The target was the DUF5348 domain-containing protein from Ruminiclostridium papyrosolvens.

Target sequence: MNSNYLKALERLKSAKSEIESFWEEGQNDNKGFENKQAYRILENVIENMGTAVYKLKRYSMQTIEGELLEHSHLDKFELIRNDNGKGIGYSFSCGDYLEVFDNESREWYAGRVEHTTRSGVTGYYFYCNELGHPFLYSGMKARVRRDE

Starting minibinder sequence: RMSLRELREEMERLAEKLRRGERFTAEDLEIVRRIREAKYDDDMRGKLANRDGEKYQSYYSALSDEASRQQ

Predicted starting complex, target first:
Amino acid sequence: MNSNYLKALERLKSAKSEIESFWEEGQNDNKGFENKQAYRILENVIENMGTAVYKLKRYSMQTIEGELLEHSHLDKFELIRNDNGKGIGYSFSCGDYLEVFDNESREWYAGRVEHTTRSGVTGYYFYCNELGHPFLYSGMKARVRRDE
Amino acid sequence: RMSLRELREEMERLAEKLRRGERFTAEDLEIVRRIREAKYDDDMRGKLANRDGEKYQSYYSALSDEASRQQ
Repeated sequence: MNSNYLKALERLKSAKSEIESFWEEGQNDNKGFENKQAYRILENVIENMGTAVYKLKRYSMQTIEGELLEHSHLDKFELIRNDNGKGIGYSFSCGDYLEVFDNESREWYAGRVEHTTRSGVTGYYFYCNELGHPFLYSGMKARVRRDE
Repeated sequence: RMSLRELREEMERLAEKLRRGERFTAEDLEIVRRIREAKYDDDMRGKLANRDGEKYQSYYSALSDEASRQQ
């Protein structure tokens, strides 16, 4: 992520914290139509700022790139790191964040791991509207964001 | 889109239902679908992860599995 977006992220964190503090203190005198409207408006702003901060933080993190490998005994996938050939130490569960490289568009897409047993089809898939929720498979090019 | 408060409340309710062995109704399944589609994903998980994140991650995994099994 470029330096201007990183600076914007830091300002956003600070602004959210300050606004949230005033919003919390303002609840001590929350009577009347105007105060109730301000409370709701500020609540929405704070929620949207929190979402933006969370998403920007994720994209400021380094990636661990690799290929998915199915553990046949668990029917779950693990990422095998390109840099060392080793697994990341856990298998993906429903709701886990993942980025997948689509060979057709030659772009990375963000999504998550989900599971289906619908219509006689069972397996883990990549929940991503843009890609049409493709099933996971061994050798699929993927990456995760490095948590601290 | 569901607010953080709404998301938390629905996940608690559905997790309790699952804990009691109750089946999800059609309405419950629709709510799980909305959680999934309304980008509960990383946006809402990140917000919840700052408060009991492991709990709500576990709730989502269990709810998503149950909804998949019932459909």

All structures and binding outcomes here are computed predictions, with no experimental measurements behind them.

The first mutant changed G to A at position 46, in the binder's third helix, where the glycine only grazed target Y54. In silico, affinity improved over the starting design, and this mutant became the current lead. A46 packed against target T51 and Y54, so its methyl group probably filled a small gap against the target helix. Alanine also favors helical structure more than glycine does.

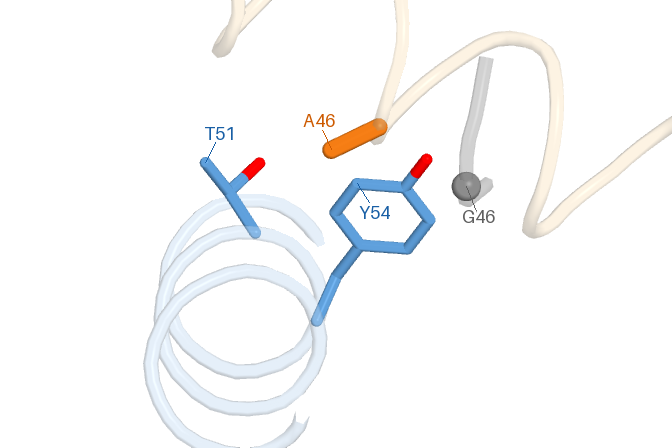
G to A at position 46 beside target T51 and Y54, with old side chains gray, new ones orange and target residues blue. Only one of the repeated predictions is pictured each time, with dashes for its possible hydrogen bonds; the discussion ignores those that don't recur across predictions.

The next mutant combined K to L at position 39 with R to E at position 45. K39 had no steady contact, while R45 lay near the like charges of target R58 and R112. Against the current lead, the mutant won on predicted affinity by a wide margin and replaced it. E45 formed salt bridges with both arginines and packed against and hydrogen-bonded to target Y54, while the L39 backbone bonded to target R112. Turning repulsion into attraction was the likeliest cause, although the mutations were not tested separately.

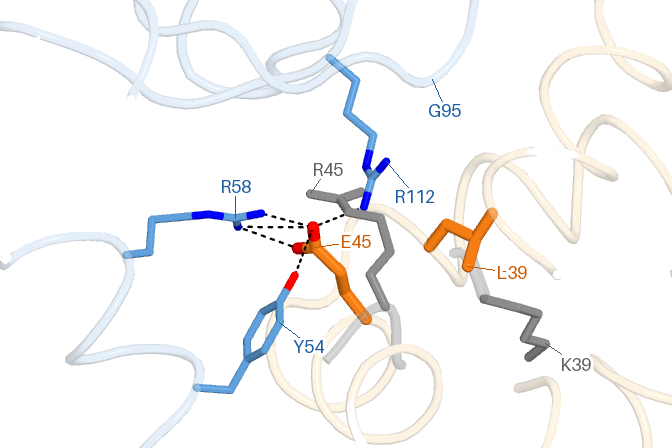
R to E at position 45 and K to L at position 39, with target Y54, R58, G95 and R112.

A to V at position 49 was then paired with S to A at position 64. A49 rested on target Y54, and S64, in the fourth helix, packed against target C94 and hydrogen-bonded to E114. The pair was predicted to give a much poorer binder than the current lead. Both positions kept their packing partners, but the serine's hydrogen bond disappeared, and binder Y40 shifted from target C128 and N129 toward R112 and E114. Either change may have contributed.

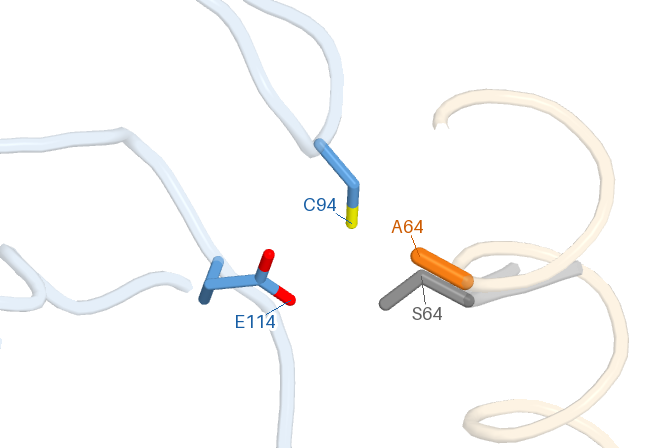
S to A at position 64, with target C94 and E114.

Another mutant carried E to R at position 45 and N to G at position 50. E45 bridged target R58 and R112, and N50 hydrogen-bonded to the backbone of target G50. In silico, these mutations lowered affinity sharply relative to the current lead. R45 still packed against target Y54 but put positive charge back beside R112, and the new glycine made no steady contact. Repulsion and the lost bonds plausibly outweighed the salt bridges that binder D42 gained with the target arginines.

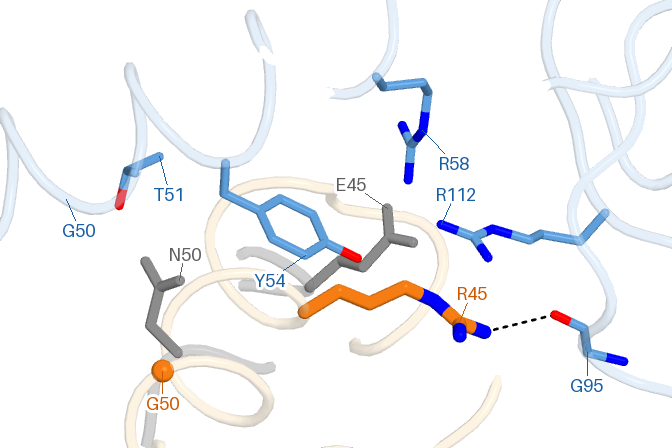
E to R at position 45 and N to G at position 50, near target G50, Y54, R58 and R112.

A to V at position 49 and S to A at position 64 were tried again, now with I to T at position 31 and D to Q at position 65. I31 had no steady target contact, and D65 only brushed target C94. Judged against the current lead, the set conferred improved predicted binding, and all four mutations were carried forward. Q65 hydrogen-bonded to target Y124, while T31 stayed off the interface. Binder D42 gained salt bridges with target R58 and R112, and binder S68 packed against target T116.

Because the mutations at 49 and 64 had fared badly as a pair, the reversal pointed to T31, Q65 or both, with the longer reach of glutamine the more visible explanation. The bond from position 64 to target E114 was evidently dispensable in this setting.

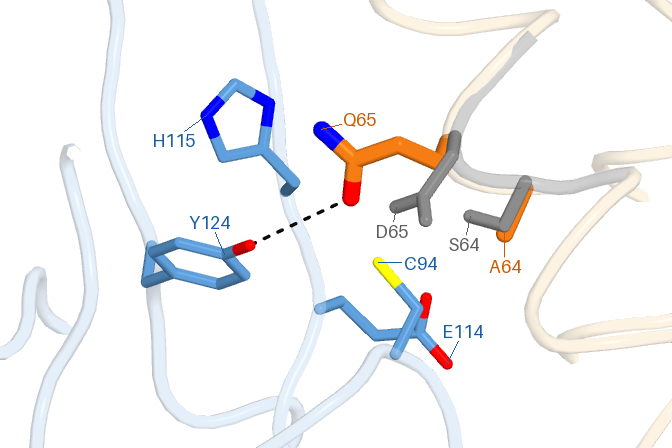
S to A at position 64 and D to Q at position 65, with target C94, E114, H115 and Y124.

The following mutant changed Y to L at position 40, D to E at position 43, E to D at position 45 and S to Y at position 68. Y40 lay against target Y127, C128 and N129, D43 paired with target K55, E45 bridged the arginines, and S68 hydrogen-bonded along target H115 to T117. As a variant of the current lead, it was a far weaker binder in the prediction. It could not be placed reliably on the target, so no single cause emerged, though tyrosine may have been too bulky for the serine's close fit.

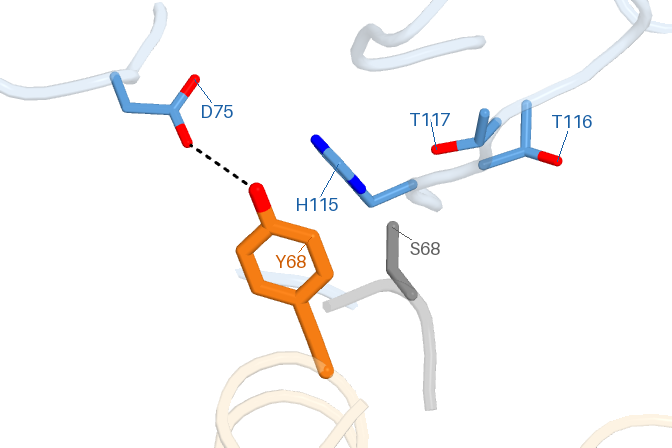
S to Y at position 68, with target H115, T116 and T117.

D to E at position 42 was combined with E to G at position 45. Both original residues formed salt bridges with target R58 and R112. In silico, affinity declined steeply relative to the current lead. E42 kept the bridge to R58 only, G45 made no steady contact, and binder Y40 left target C128 and N129. Removing the glutamate that served both the arginines and target Y54 was probably the larger cost.

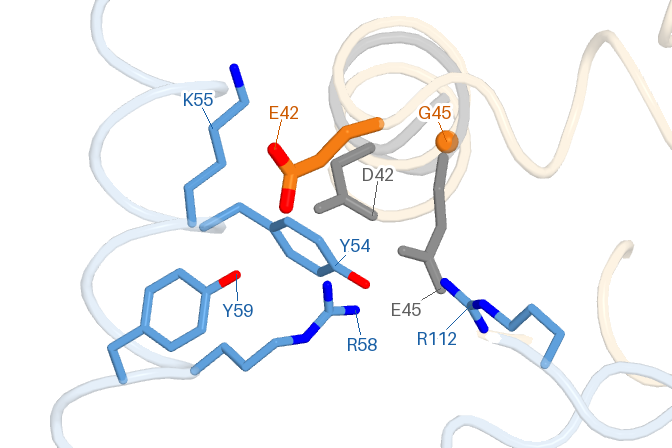
D to E at position 42 and E to G at position 45, with target Y54, K55, R58 and R112.

Next came D to R at position 43 with A to S at position 46. D43 formed a salt bridge with target K55, and A46 packed against target T51 and Y54. The mutant lost heavily to the current lead on predicted affinity. R43 paired with target E47 instead of K55, S46 hydrogen-bonded to T51, and binder Y40 again moved off target C128 and N129. The new polar contacts apparently did not make up for an acid beside the lysine and a nonpolar group against the helix.

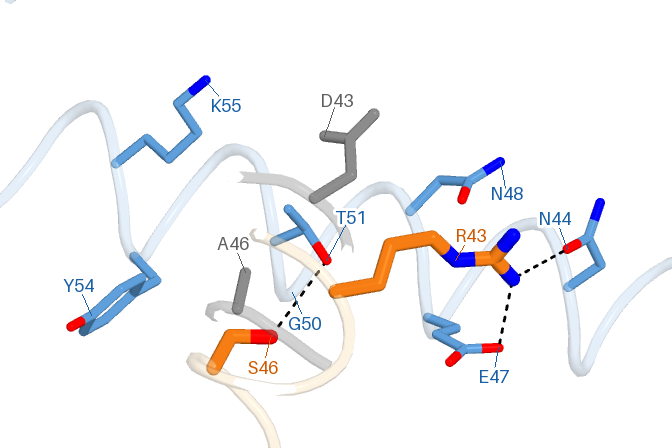
D to R at position 43 and A to S at position 46, near target E47, T51, Y54 and K55.

A further mutant carried L to N at position 39, E to Y at position 45, R to P at position 51 and Y to F at position 60. L39 grazed target R112, E45 bridged the arginines, R51 paired with target E47, and Y60 hydrogen-bonded to target E114. The result was predicted to be a much poorer binder than the current lead. No dependable bound structure emerged. The lost charges, the missing hydroxyl and a proline within a helix were all plausible causes.

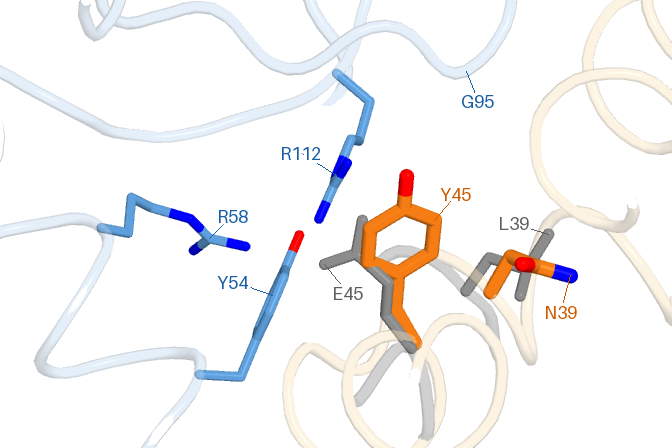
E to Y at position 45 and L to N at position 39, with target Y54, R58, G95 and R112.

D to W at position 42 was tested with V to A at position 49, A to L at position 64 and Q to W at position 71. D42 bridged the target arginines, V49 and A64 packed against target Y54 and C94 respectively, and Q71 skimmed target T117 and R118. In silico, the set reduced affinity greatly relative to the current lead. W42 lay against target K55, R58, Y97 and R112 without salt bridges, and W71 had no steady contact. L64 reached target E114 while binder Y60 lost its packing on C94 and E114, suggesting that leucine crowded its neighbor.

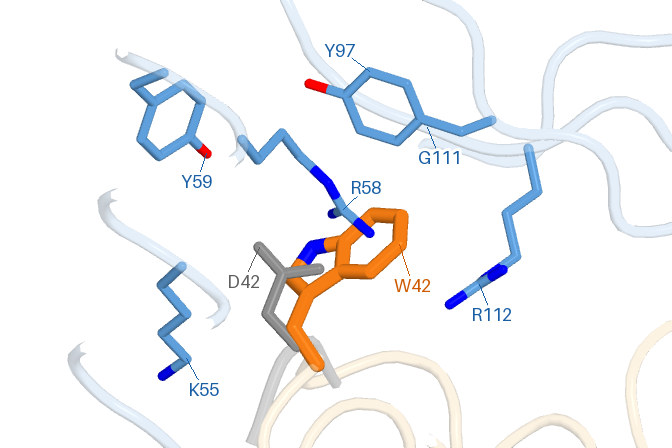
D to W at position 42, near target K55, R58, Y97 and R112.

One mutant changed only S to M at position 61, where the serine lightly touched target S93 and C94. Judged against the current lead, it conferred greatly diminished predicted binding. M61 gained no firm contact, while binder S68 lost its packing on target T116 and some of its hydrogen bonding to T117. The larger side chain may have nudged the fourth helix out of place.

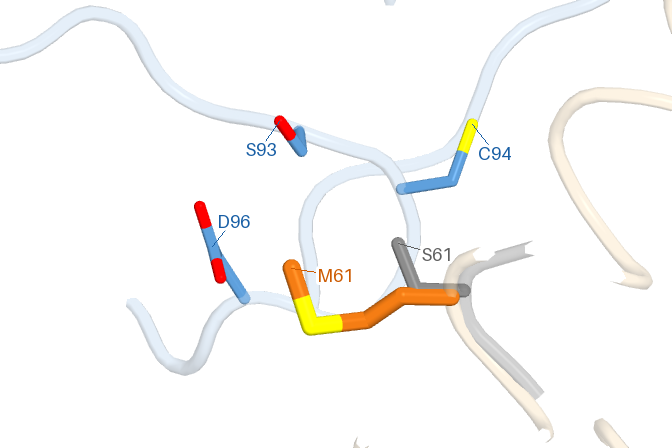
S to M at position 61, with target S93, C94 and D96.

K to R at position 47 replaced a lysine that packed against target E47. The mutant was modelled as about as effective a binder as the current lead, which was retained. R47 kept that packing, although binder D43 lost contact with target T51. Either long, basic side chain seemed to suit this acidic neighbor.

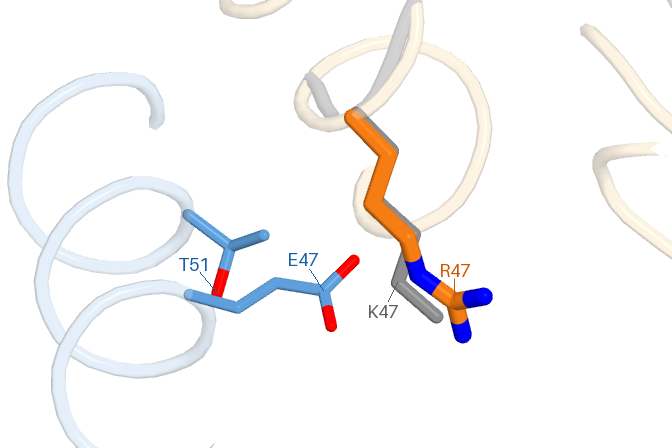
K to R at position 47, with target E47 and T51.

R to I at position 36, in the second helix, replaced an arginine that packed against target E114 and Y127 and formed a salt bridge with E114. In silico, affinity fell far below that of the current lead. I36 kept both packing contacts but could not pair with the glutamate, which suggested that the charge mattered and nonpolar contact alone was insufficient.

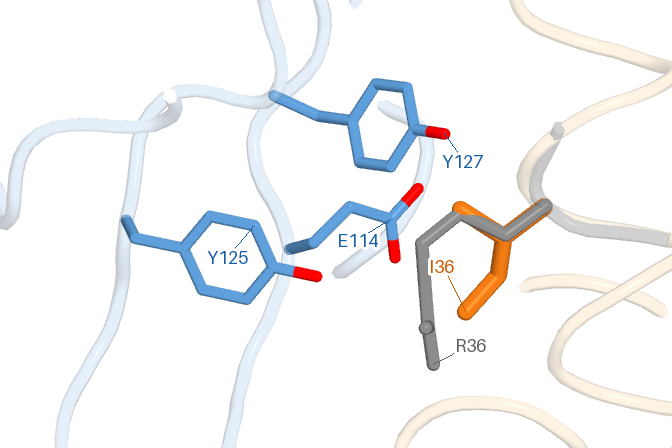
R to I at position 36, with target E114, Y125 and Y127.

D to G at position 42 removed a side chain that packed against target K55 and bridged R58 and R112. The mutant roughly tied with the current lead on predicted affinity and was not carried forward. G42 made only glancing contacts, while the backbone of binder D41 gained a hydrogen bond to K55. The aspartate's bridges thus appeared expendable, perhaps because E45 engaged the same arginines. This also shifted suspicion toward the accompanying mutations in earlier mutants at position 42.

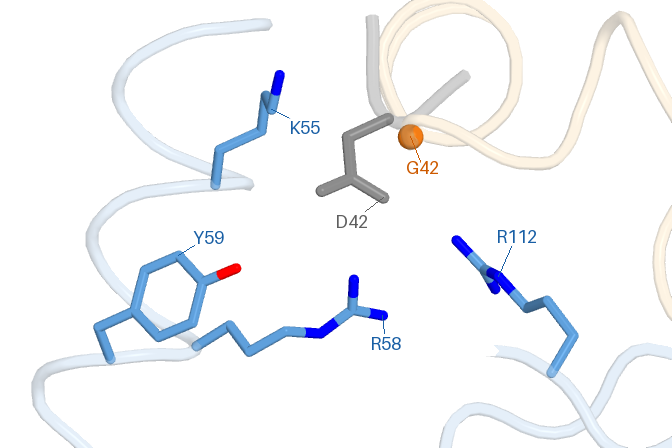
D to G at position 42, with target K55, R58 and R112.

Another set comprised L to F at position 4, L to V at position 39, Y to R at position 40 and Q to D at position 65. L4 had no steady contact, L39 grazed target R112, Y40 lay against target Y127 to N129, and Q65 bonded to target Y124. The set was predicted to leave a far poorer binder than the current lead. Its placement was too uncertain to assign contacts, but an arginine near target R112 and the shorter reach at 65 may both have hurt.

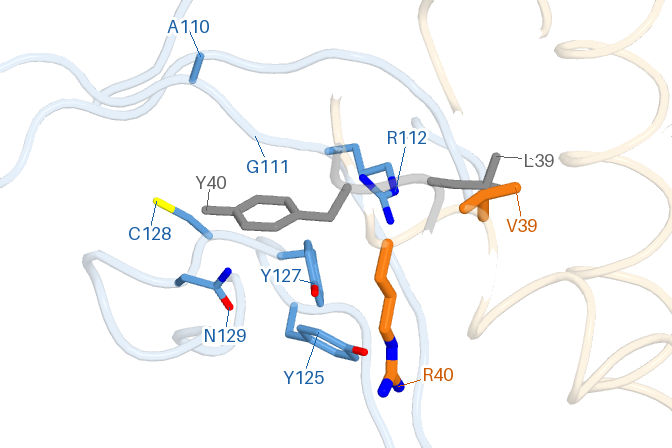
Y to R at position 40 and L to V at position 39, near target R112, Y127, C128 and N129.

E to Q at position 37 was combined with A to G at position 46, V to A at position 49 and N to D at position 50. E37 brushed target Y127, A46 and V49 packed against target Y54, and N50 bonded to the backbone of target G50. In silico, affinity dropped sharply from that of the current lead. No reliable complex was obtained. Trimming the side chains against Y54 was a plausible cause, as was losing the asparagine's hydrogen-bond donor.

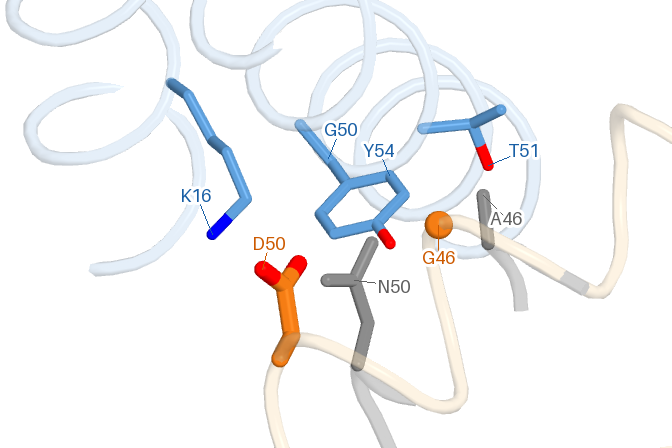
N to D at position 50 and A to G at position 46, with target G50, T51 and Y54.

E to Q at position 37 was also tried with L to F at position 39, Y to F at position 40 and E to A at position 45. E37 and L39 made only light contacts, Y40 hydrogen-bonded to the backbone of target N129, and E45 engaged target Y54, R58 and R112. Judged against the current lead, the mutant conferred much weaker predicted binding. Q37 and A45 made no steady contact, and F39 only grazed R112. F40 kept target Y127 but shifted toward G95, R112 and E114. Losing the glutamate and the tyrosine hydroxyl probably both contributed.

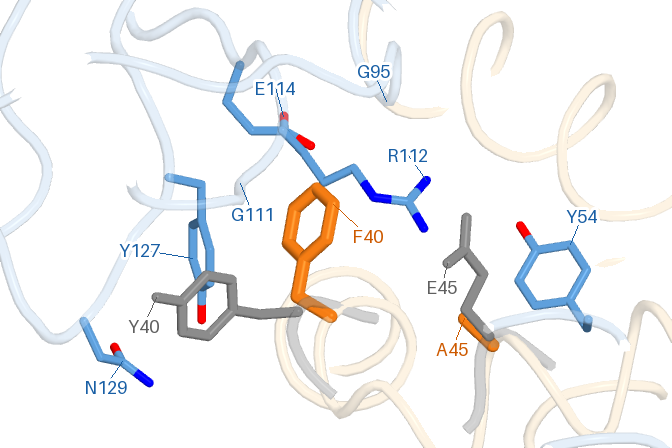
Y to F at position 40 and E to A at position 45, near target Y54, R112, E114, Y127 and N129.

The best design was the fifth mutant, which carried T31, L39, E45, A46, V49, A64 and Q65. It had a confidently modelled interface and was predicted to bind far better than the starting design.

Final sequence: RMSLRELREEMERLAEKLRRGERFTAEDLETVRRIREALYDDDMEAKLVNRDGEKYQSYYSALAQEASRQQ

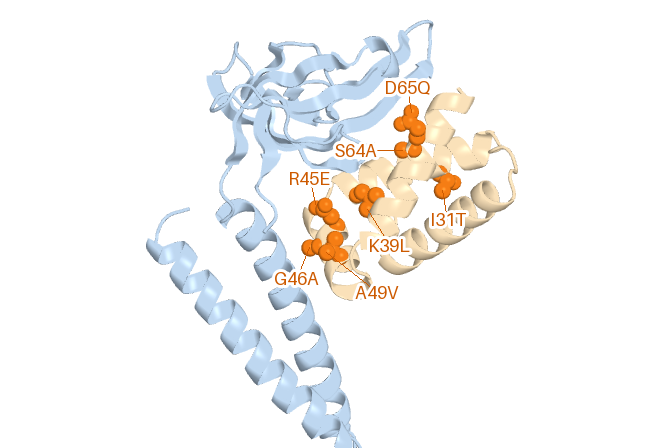
The final complex, with the target pale blue, the binder pale orange and side chains that differ from the start as orange spheres.

The predictions favored a binder that matched this target's charges, with glutamate at position 45 facing target R58 and R112 and arginine at position 36 facing target E114. Every mutant that replaced E45 fared much worse, though none changed it alone. Alanine at 46 was preferred to glycine against target T51 and Y54, and a small serine at 61 was preferred to methionine. Position 42 tolerated glycine, and position 47 accepted lysine or arginine.

Evidence from combined mutations, which is less certain, favored tyrosines at 40 and 60, aspartate at 43 beside target K55, asparagine at 50, a small residue at 64, glutamine at 65 reaching target Y124, and serine at 68 along target H115 to T117. The predictions argued against positive charge near the target arginines, a nonpolar replacement for R36, and added bulk on the contacting face of the fourth helix.